Biochemist: The target is a HypC/HybG/HupF family hydrogenase formation chaperone from the TACK group of archaea. Which part of it does the 80-residue minibinder cover?

Target sequence: MCLAVPAKVVEIVGDSAKVDFGSGVLREVNIALLEKVEKGNYVLVHAGYAIQLLDEKEAEETLRLWRELLEEAEIVGVEKDED

Starting binder: HLERRKKRFLLRIAEEIYEEFLALVSGFGDEEIEEELRNIFENFLSDVKDDDDFNEVGRKLTDMNEDFIRRVIEFLRRAR

Folding the sequences together gives this model.
């Protein structure tokens, strides 16, 4: 299971959206849980589902925190996706 | 009923997130960080009310996720 990560909505097609987790990495996620998702919104994504709408400032802060955590984990040698 | 199922799904997601953070730190064998993560998850569970709607539960889950991230960062910095 993936940890919950913010992504930006790039395109919406029905109950699905293509989202950008950063440097142009696009993935398709299910947005059926949320009522009012629009292109340009940020969403918290877990296991292929958008589970919360985030404002831009919150999304950017959480992404910054994720980057910091991953950097610290690499320095210490923790491998988060080994299992 | 649909709303209740969505909320139950969020609660399952919250538990999965908690378990992933535990797995991240498990190699250290540090009971203090594991207890801190457990407390964060238990606080989330106690904060969720029966009458919270989906967005309210989702907001609380999002706050829990950020709390996990911050605590693990602090732990990793101290563990060196």
């Amino acid at each position: 299971m993936c940890l919950a990560v913010p992504a930006k909505v790039v395109e919406i097609v029905g109950d699905s959206a293509k989202v950008d987790f950063g440097s142009g990495v696009l993935r398709e996620v299910n947005i059926a849980l949320l009522e009012k998702v629009e292109k340009g919104n940020y969403v918290l994504v877990h296991a292929g589902y958008a589970i919360q709408l985030l404002d831009e400032k919150e999304a950017e802060e959480t992404l910054r925190l994720w980057r910091e955590l991953l950097e610290e984990a690499e320095i210490v040698g923790v491998e988060k996706d080994e299992d | 009923h649909l709303e209740r199922r969505k909320k139950r799904f969020l609660l399952r997601i919250a538990e999965e997130i908690y378990e992933e953070f535990l797995a991240l730190v498990s190699g250290f064998g540090d009971e203090e960080i594991e207890e801190e993560l457990r407390n964060i998850f238990e606080n989330f569970l106690s904060d969720v009310k029966d009458d919270d709607d989906f967005n309210e539960v989702g907001r609380k889950l999002t706050d829990m996720n950020e709390d996990f991230i911050r605590r693990v960062i602090e732990f990793l910095r101290r563990a060196r």

Structural biologist: The site runs from the target's N-terminus and nearby strands and loops to a helix rich in leucines and glutamates. The binder meets it with helices 1 and 3. All the structures and binding outcomes here are computed predictions, and none comes from an assay.

Biochemist: With the starting binder as the reference, what does L24M+I69L+A79L do?

Structural biologist: It gives a predicted gain and becomes the reference. In helix 1, Met24 lies against target Leu3 and Leu69, whereas leucine met target Lys80. In helix 3, Leu79 reaches target Val76, and binder Leu69 keeps target Leu65 and Trp66 but loses target Leu69. Broader hydrophobic coverage may explain the gain, though no mutation is isolated.

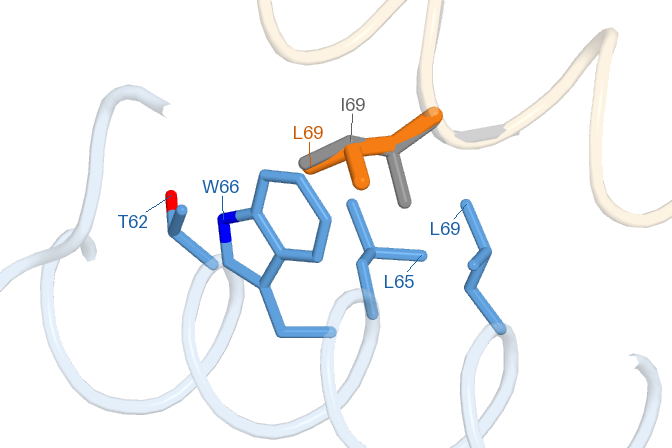
I69L beside target Leu65, Trp66 and Leu69, with the old side chain gray, the new one orange and target residues blue. Each close-up shows one of several predicted models, with close polar atoms joined by dashes; a bond that most other predictions lack is treated as absent in the text.

Biochemist: What about L10Y+I13E+R59V on that background?

Structural biologist: A large predicted loss. Binder Tyr10 adds a hydrogen bond to the backbone of target Ile51, but Glu13 gives up isoleucine's packing there while bonding to target His46. Val59 loses arginine's salt bridge to target Glu58. Placing a carboxylate by a hydrophobic strand may cost more than the hydrogen bonds repay.

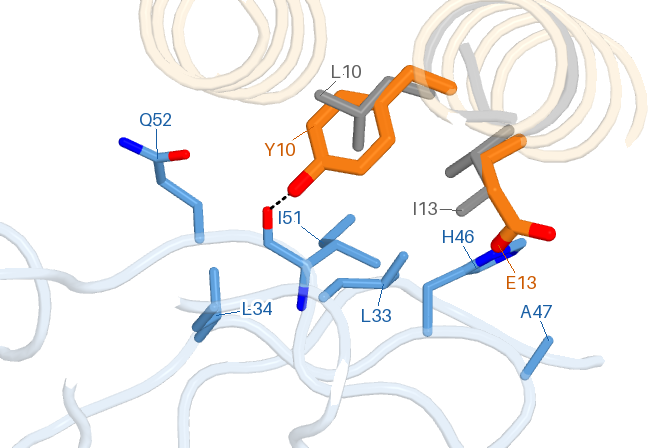
L10Y and I13E near target His46, Ile51 and Gln52.

Biochemist: How does E20D+T62E+R70Y fare?

Structural biologist: It also brings a large predicted loss. Binder Asp20 shifts from target Leu3 toward Met1, and Glu62 leaves target Leu44 for Leu54 and Thr62. Tyr70 replaces a salt bridge to target Glu61 with a hydrogen bond. Making helix 3 more negative probably suits the acidic target helix poorly.

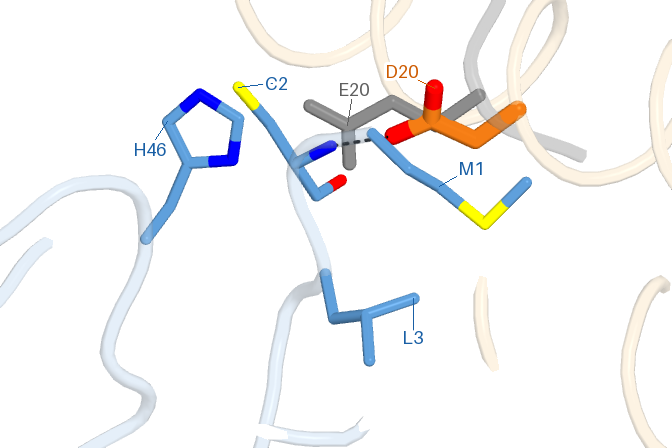
E20D with target Met1, Cys2 and Leu3.

Biochemist: And K6I+F21H+L61F?

Structural biologist: The predicted loss is large. Binder Ile6 lacks lysine's hydrogen bond to the backbone of target Leu33, and His21 loses the aromatic contact with target Trp66. Phe61 adds target Leu44, but binder Ile17 and Asn65 both let go of target Ala4, suggesting that the bulkier ring may crowd this patch.

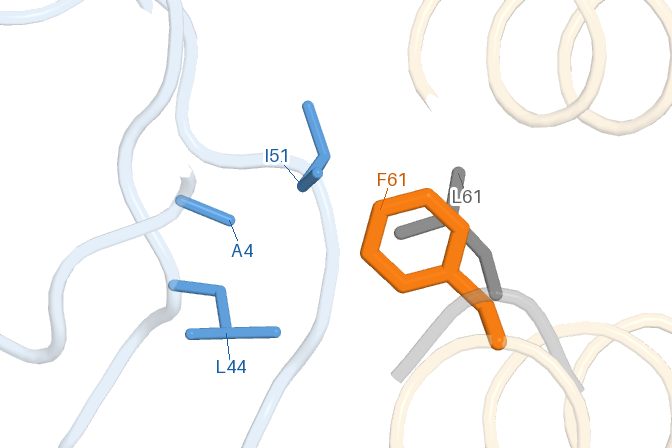
L61F among target Ala4, Leu44 and Ile51.

Biochemist: What happens with I13A+E20G+E66K?

Structural biologist: A predicted gain makes this mutant the new reference. Binder Lys66 trades glutamate's hydrogen bond to target Thr62 for a salt bridge with Glu58, and lies along Glu61 and Leu65. Ala13 keeps target His46 but not Ile51, while Gly20 only grazes the target's N-terminus. Better charge matching is a plausible cause, although the three mutations arrive together.

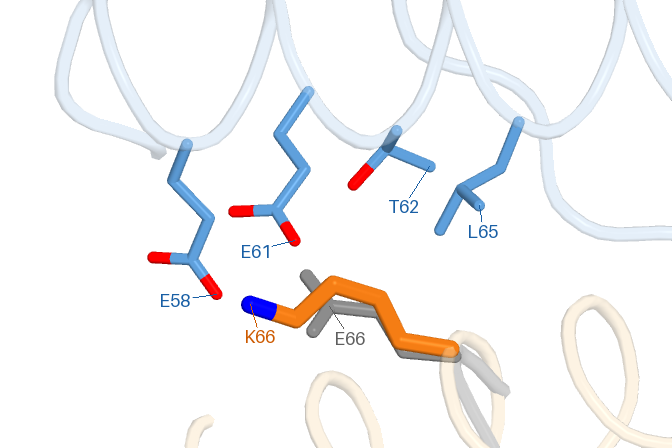
E66K facing target Glu58, Glu61, Thr62 and Leu65.

Biochemist: G20E+M24L+L69I restores three starting residues. What follows?

Structural biologist: Essentially no predicted change, so the reference stays. Binder Glu20 regains target Cys2 and Leu3, and Ile69 regains target Leu69, while Leu24 has no stable contact. These shifts may cancel, but they caution against calling Met24 essential.

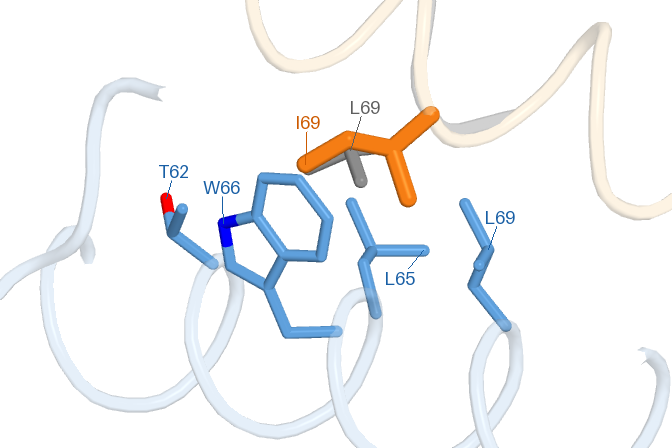
L69I against target Leu65, Trp66 and Leu69.

Biochemist: How about F28W+D63L+R77L?

Structural biologist: The prediction is about level. Binder Trp28 meets target Val76 just as phenylalanine does. Leu63 removes a negative charge near target Glu58, but Leu77 gives up salt bridges to target Glu68 and Glu72. Relieved repulsion could be offsetting lost attraction.

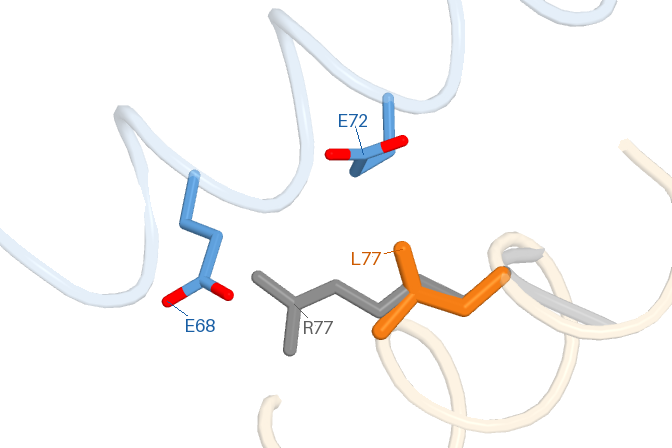
R77L opposite target Glu68 and Glu72.

Biochemist: What does A23R+L69I+L76F give?

Structural biologist: Neither a predicted gain nor a loss. Binder Phe76 keeps target Glu72 and Ala73 and extends to Val76 and Val78, while Ile69 adds target Leu69. Arg23, like alanine, only brushes target Met1. The contacts do not explain why the extra packing earns nothing.

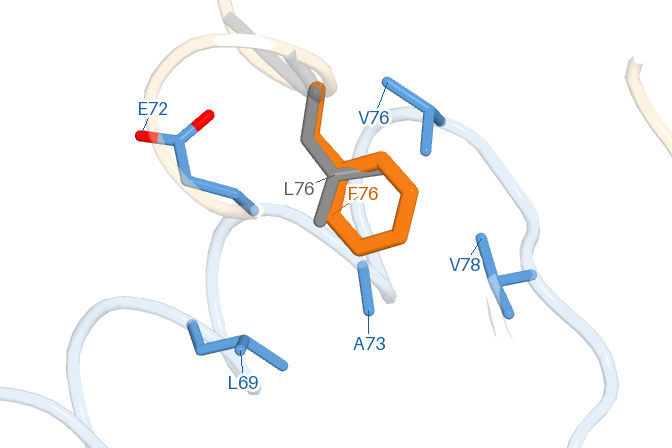
L76F alongside target Glu72, Ala73, Val76 and Val78.

Biochemist: And K6M+M24E+L69N?

Structural biologist: A large predicted loss, and the binder cannot be placed reliably, so its new contacts are unknown. In the reference, binder Met24 and Leu69 together cover target Leu3, Leu65, Trp66 and Leu69. Charged or polar replacements would probably shed water there without finding partners. Met6 also lacks the amine of the lysine that bonds to target Leu33.

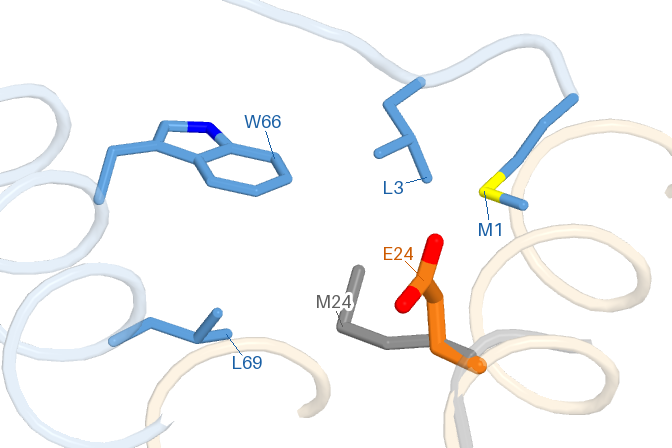
M24E, with the mutant laid onto the reference pose, near target Leu3, Trp66 and Leu69.

Biochemist: Where does R4E+A23R+L76F land?

Structural biologist: Roughly even with the reference in predicted binding. Binder position 4 makes no lasting contact with either charge, and Arg23 stays peripheral. Phe76 adds target Leu69 and Val76 to leucine's contacts, so leucine may already supply the packing that matters there.

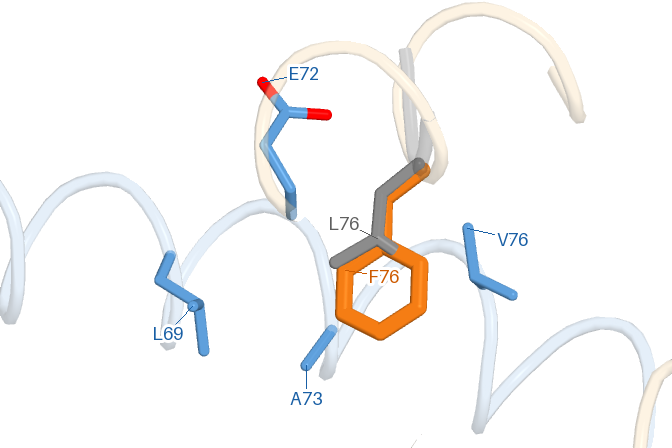
L76F with target Leu69, Glu72, Ala73 and Val76.

Biochemist: What is the outcome for L10W+E16M+L69M?

Structural biologist: This mutant shows a large predicted loss. Binder Met16 touches target Cys2 and His46 but loses glutamate's hydrogen bond to that histidine. Trp10 and Met69 keep the leucines' partners, while binder Phe21 slips from target Trp66 to Leu69. The missing bond or altered packing could be responsible.

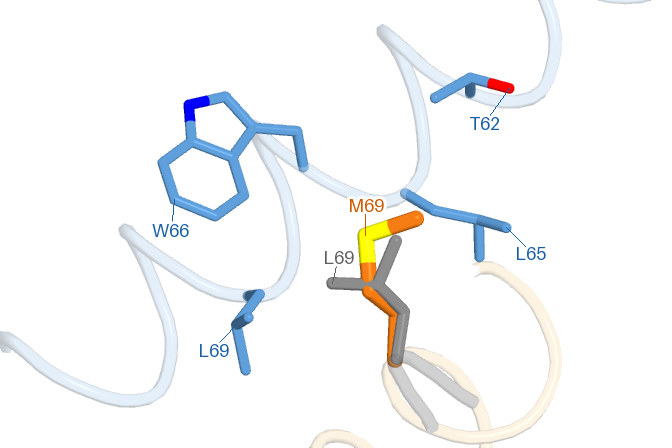
L69M beside target Leu65, Trp66 and Leu69.

Biochemist: How does I17F+M24P+R80I compare?

Structural biologist: It suffers a large predicted loss. Binder Pro24 abandons target Leu3, Trp66 and Leu69 and, lacking a backbone NH, probably distorts helix 1. Phe17 adds target Leu3 and Ile51, but binder Leu61 loses its hold on the latter. Ile80 reaches target Val76 while forfeiting the salt bridge to Glu72.

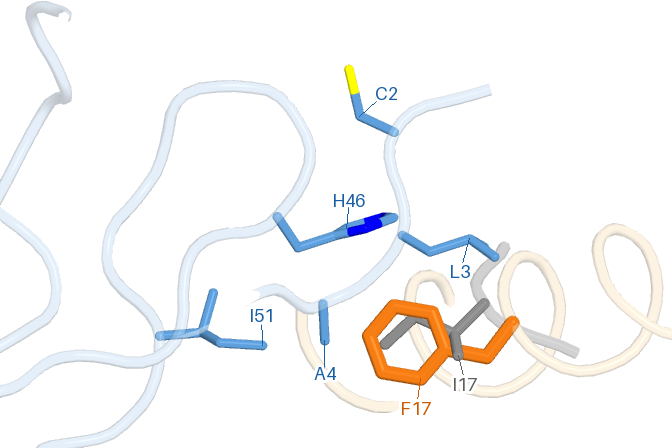
I17F among target Leu3, Ala4, His46 and Ile51.

Biochemist: What about E15R+L69I+L76F?

Structural biologist: Predicted binding hardly moves. Binder position 15 has no steady partner before or after the charge reversal. Ile69 again adds target Leu69, and Phe76 adds target Val76, so a wider footprint need not mean a better design.

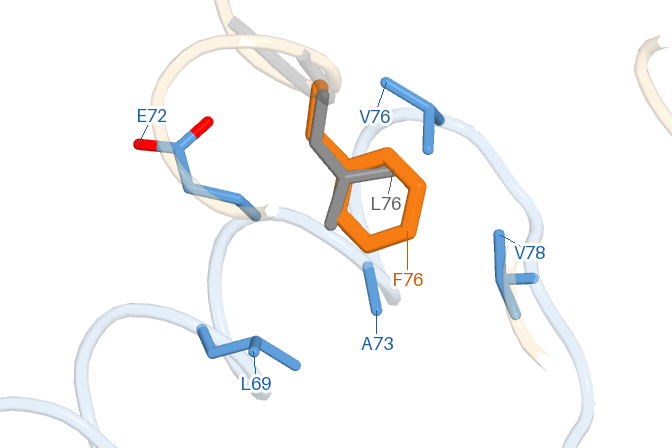
L76F near target Glu72, Ala73 and Val76.

Biochemist: And F21Y+L76N+R80K?

Structural biologist: The result is a large predicted loss. Binder Tyr21 moves from target Trp66 to Leu3. Asn76 hydrogen-bonds to the backbone of target Glu72 but loses Ala73, and Lys80 fails to keep arginine's contacts with target Glu72 and Ile75. Binder Met24 also loses target Leu69, suggesting a looser fit along the target helix.

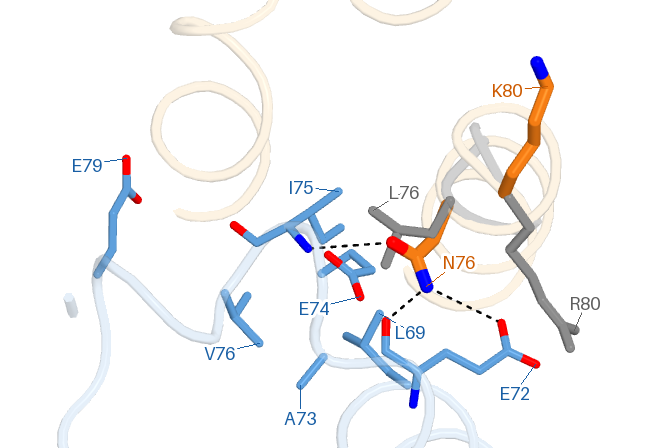
L76N and R80K by target Glu72, Ala73 and Ile75.

Biochemist: What does F28H+R77L+L79M do?

Structural biologist: It leaves the prediction about the same. Binder His28 loses target Val76, which Met79 still covers as leucine does. Leu77 again drops the salt bridges to target Glu68 and Glu72. They appear dispensable, perhaps because water competes for those charges.

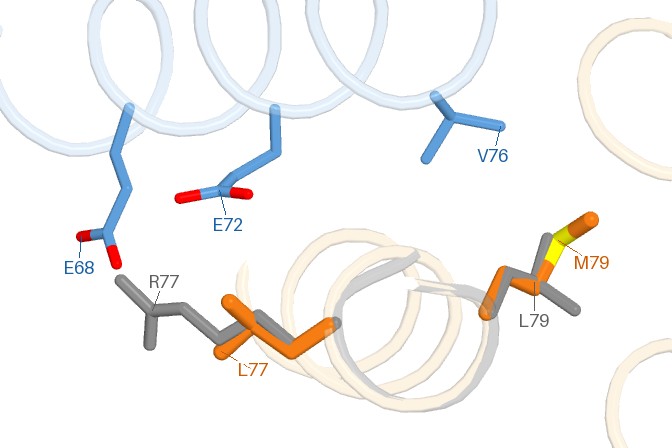
R77L and L79M with target Glu68, Glu72 and Val76.

Biochemist: How does G20E+N55D+L69I turn out?

Structural biologist: There is no appreciable predicted change. Binder Glu20 touches target Cys2, Ile69 adds target Leu69, and position 55 only skims target Gln52 either way. With glutamate tolerated again, Gly20 seems unlikely to account for the earlier gain.

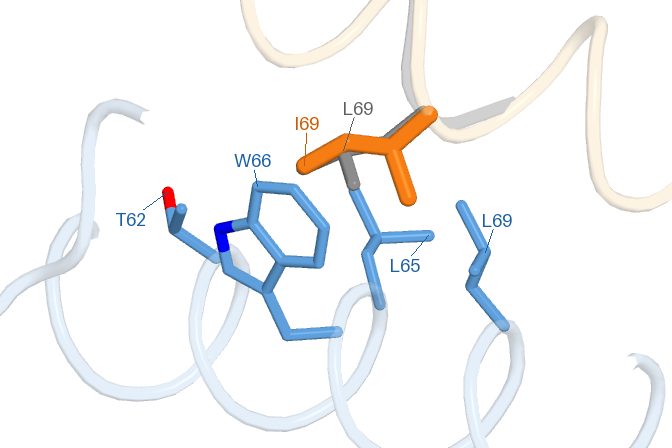
L69I near target Thr62, Leu65, Trp66 and Leu69.

Biochemist: Which design is best overall?

Structural biologist: The reference carrying I13A+E20G+L24M+E66K+I69L+A79L, a predicted gain over the start with a confidently modelled interface.

Final binder: HLERRKKRFLLRAAEEIYEGFLAMVSGFGDEEIEEELRNIFENFLSDVKDDDDFNEVGRKLTDMNKDFLRRVIEFLRRLR

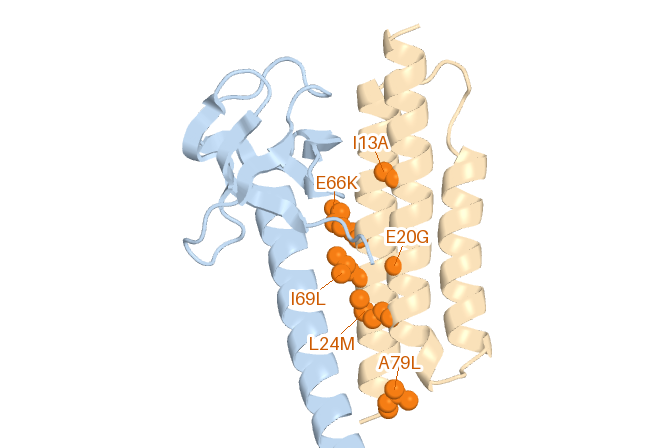
The final complex, with the target pale blue, the binder pale orange and side chains that differ from the start as orange spheres.

Biochemist: So what does this target want from a binder?

Structural biologist: The predictions favor a hydrophobic center. Binder Phe21, Met24, Leu69, Val72 and Ile73 cover the patch formed by target Leu3, Leu65, Trp66 and Leu69, with binder Leu76 and Leu79 continuing along the helix. The binder tolerates leucine at 24, isoleucine at 69 and phenylalanine at 76. On the strand side, binder Phe9, Leu10 and Leu61 surround target Ile51, and Ile17 meets target Ala4.

They also favor keeping the hydrogen bonds from binder Glu16 to target His46, and from binder Lys6 and Asn65 to the target backbone. Positive residues at binder positions 66 and 70 suit target Glu58 and Glu61. Binder positions 4, 15, 23, 28 and 77 look more forgiving.

The things to avoid in the binder appear to be polar residues at 21, 24, 69 and 76, added acids at 13 or 62, proline within helix 1, and aromatic bulk at 10, 17 or 61. Each warning is an inference, because every mutant changes several positions at once.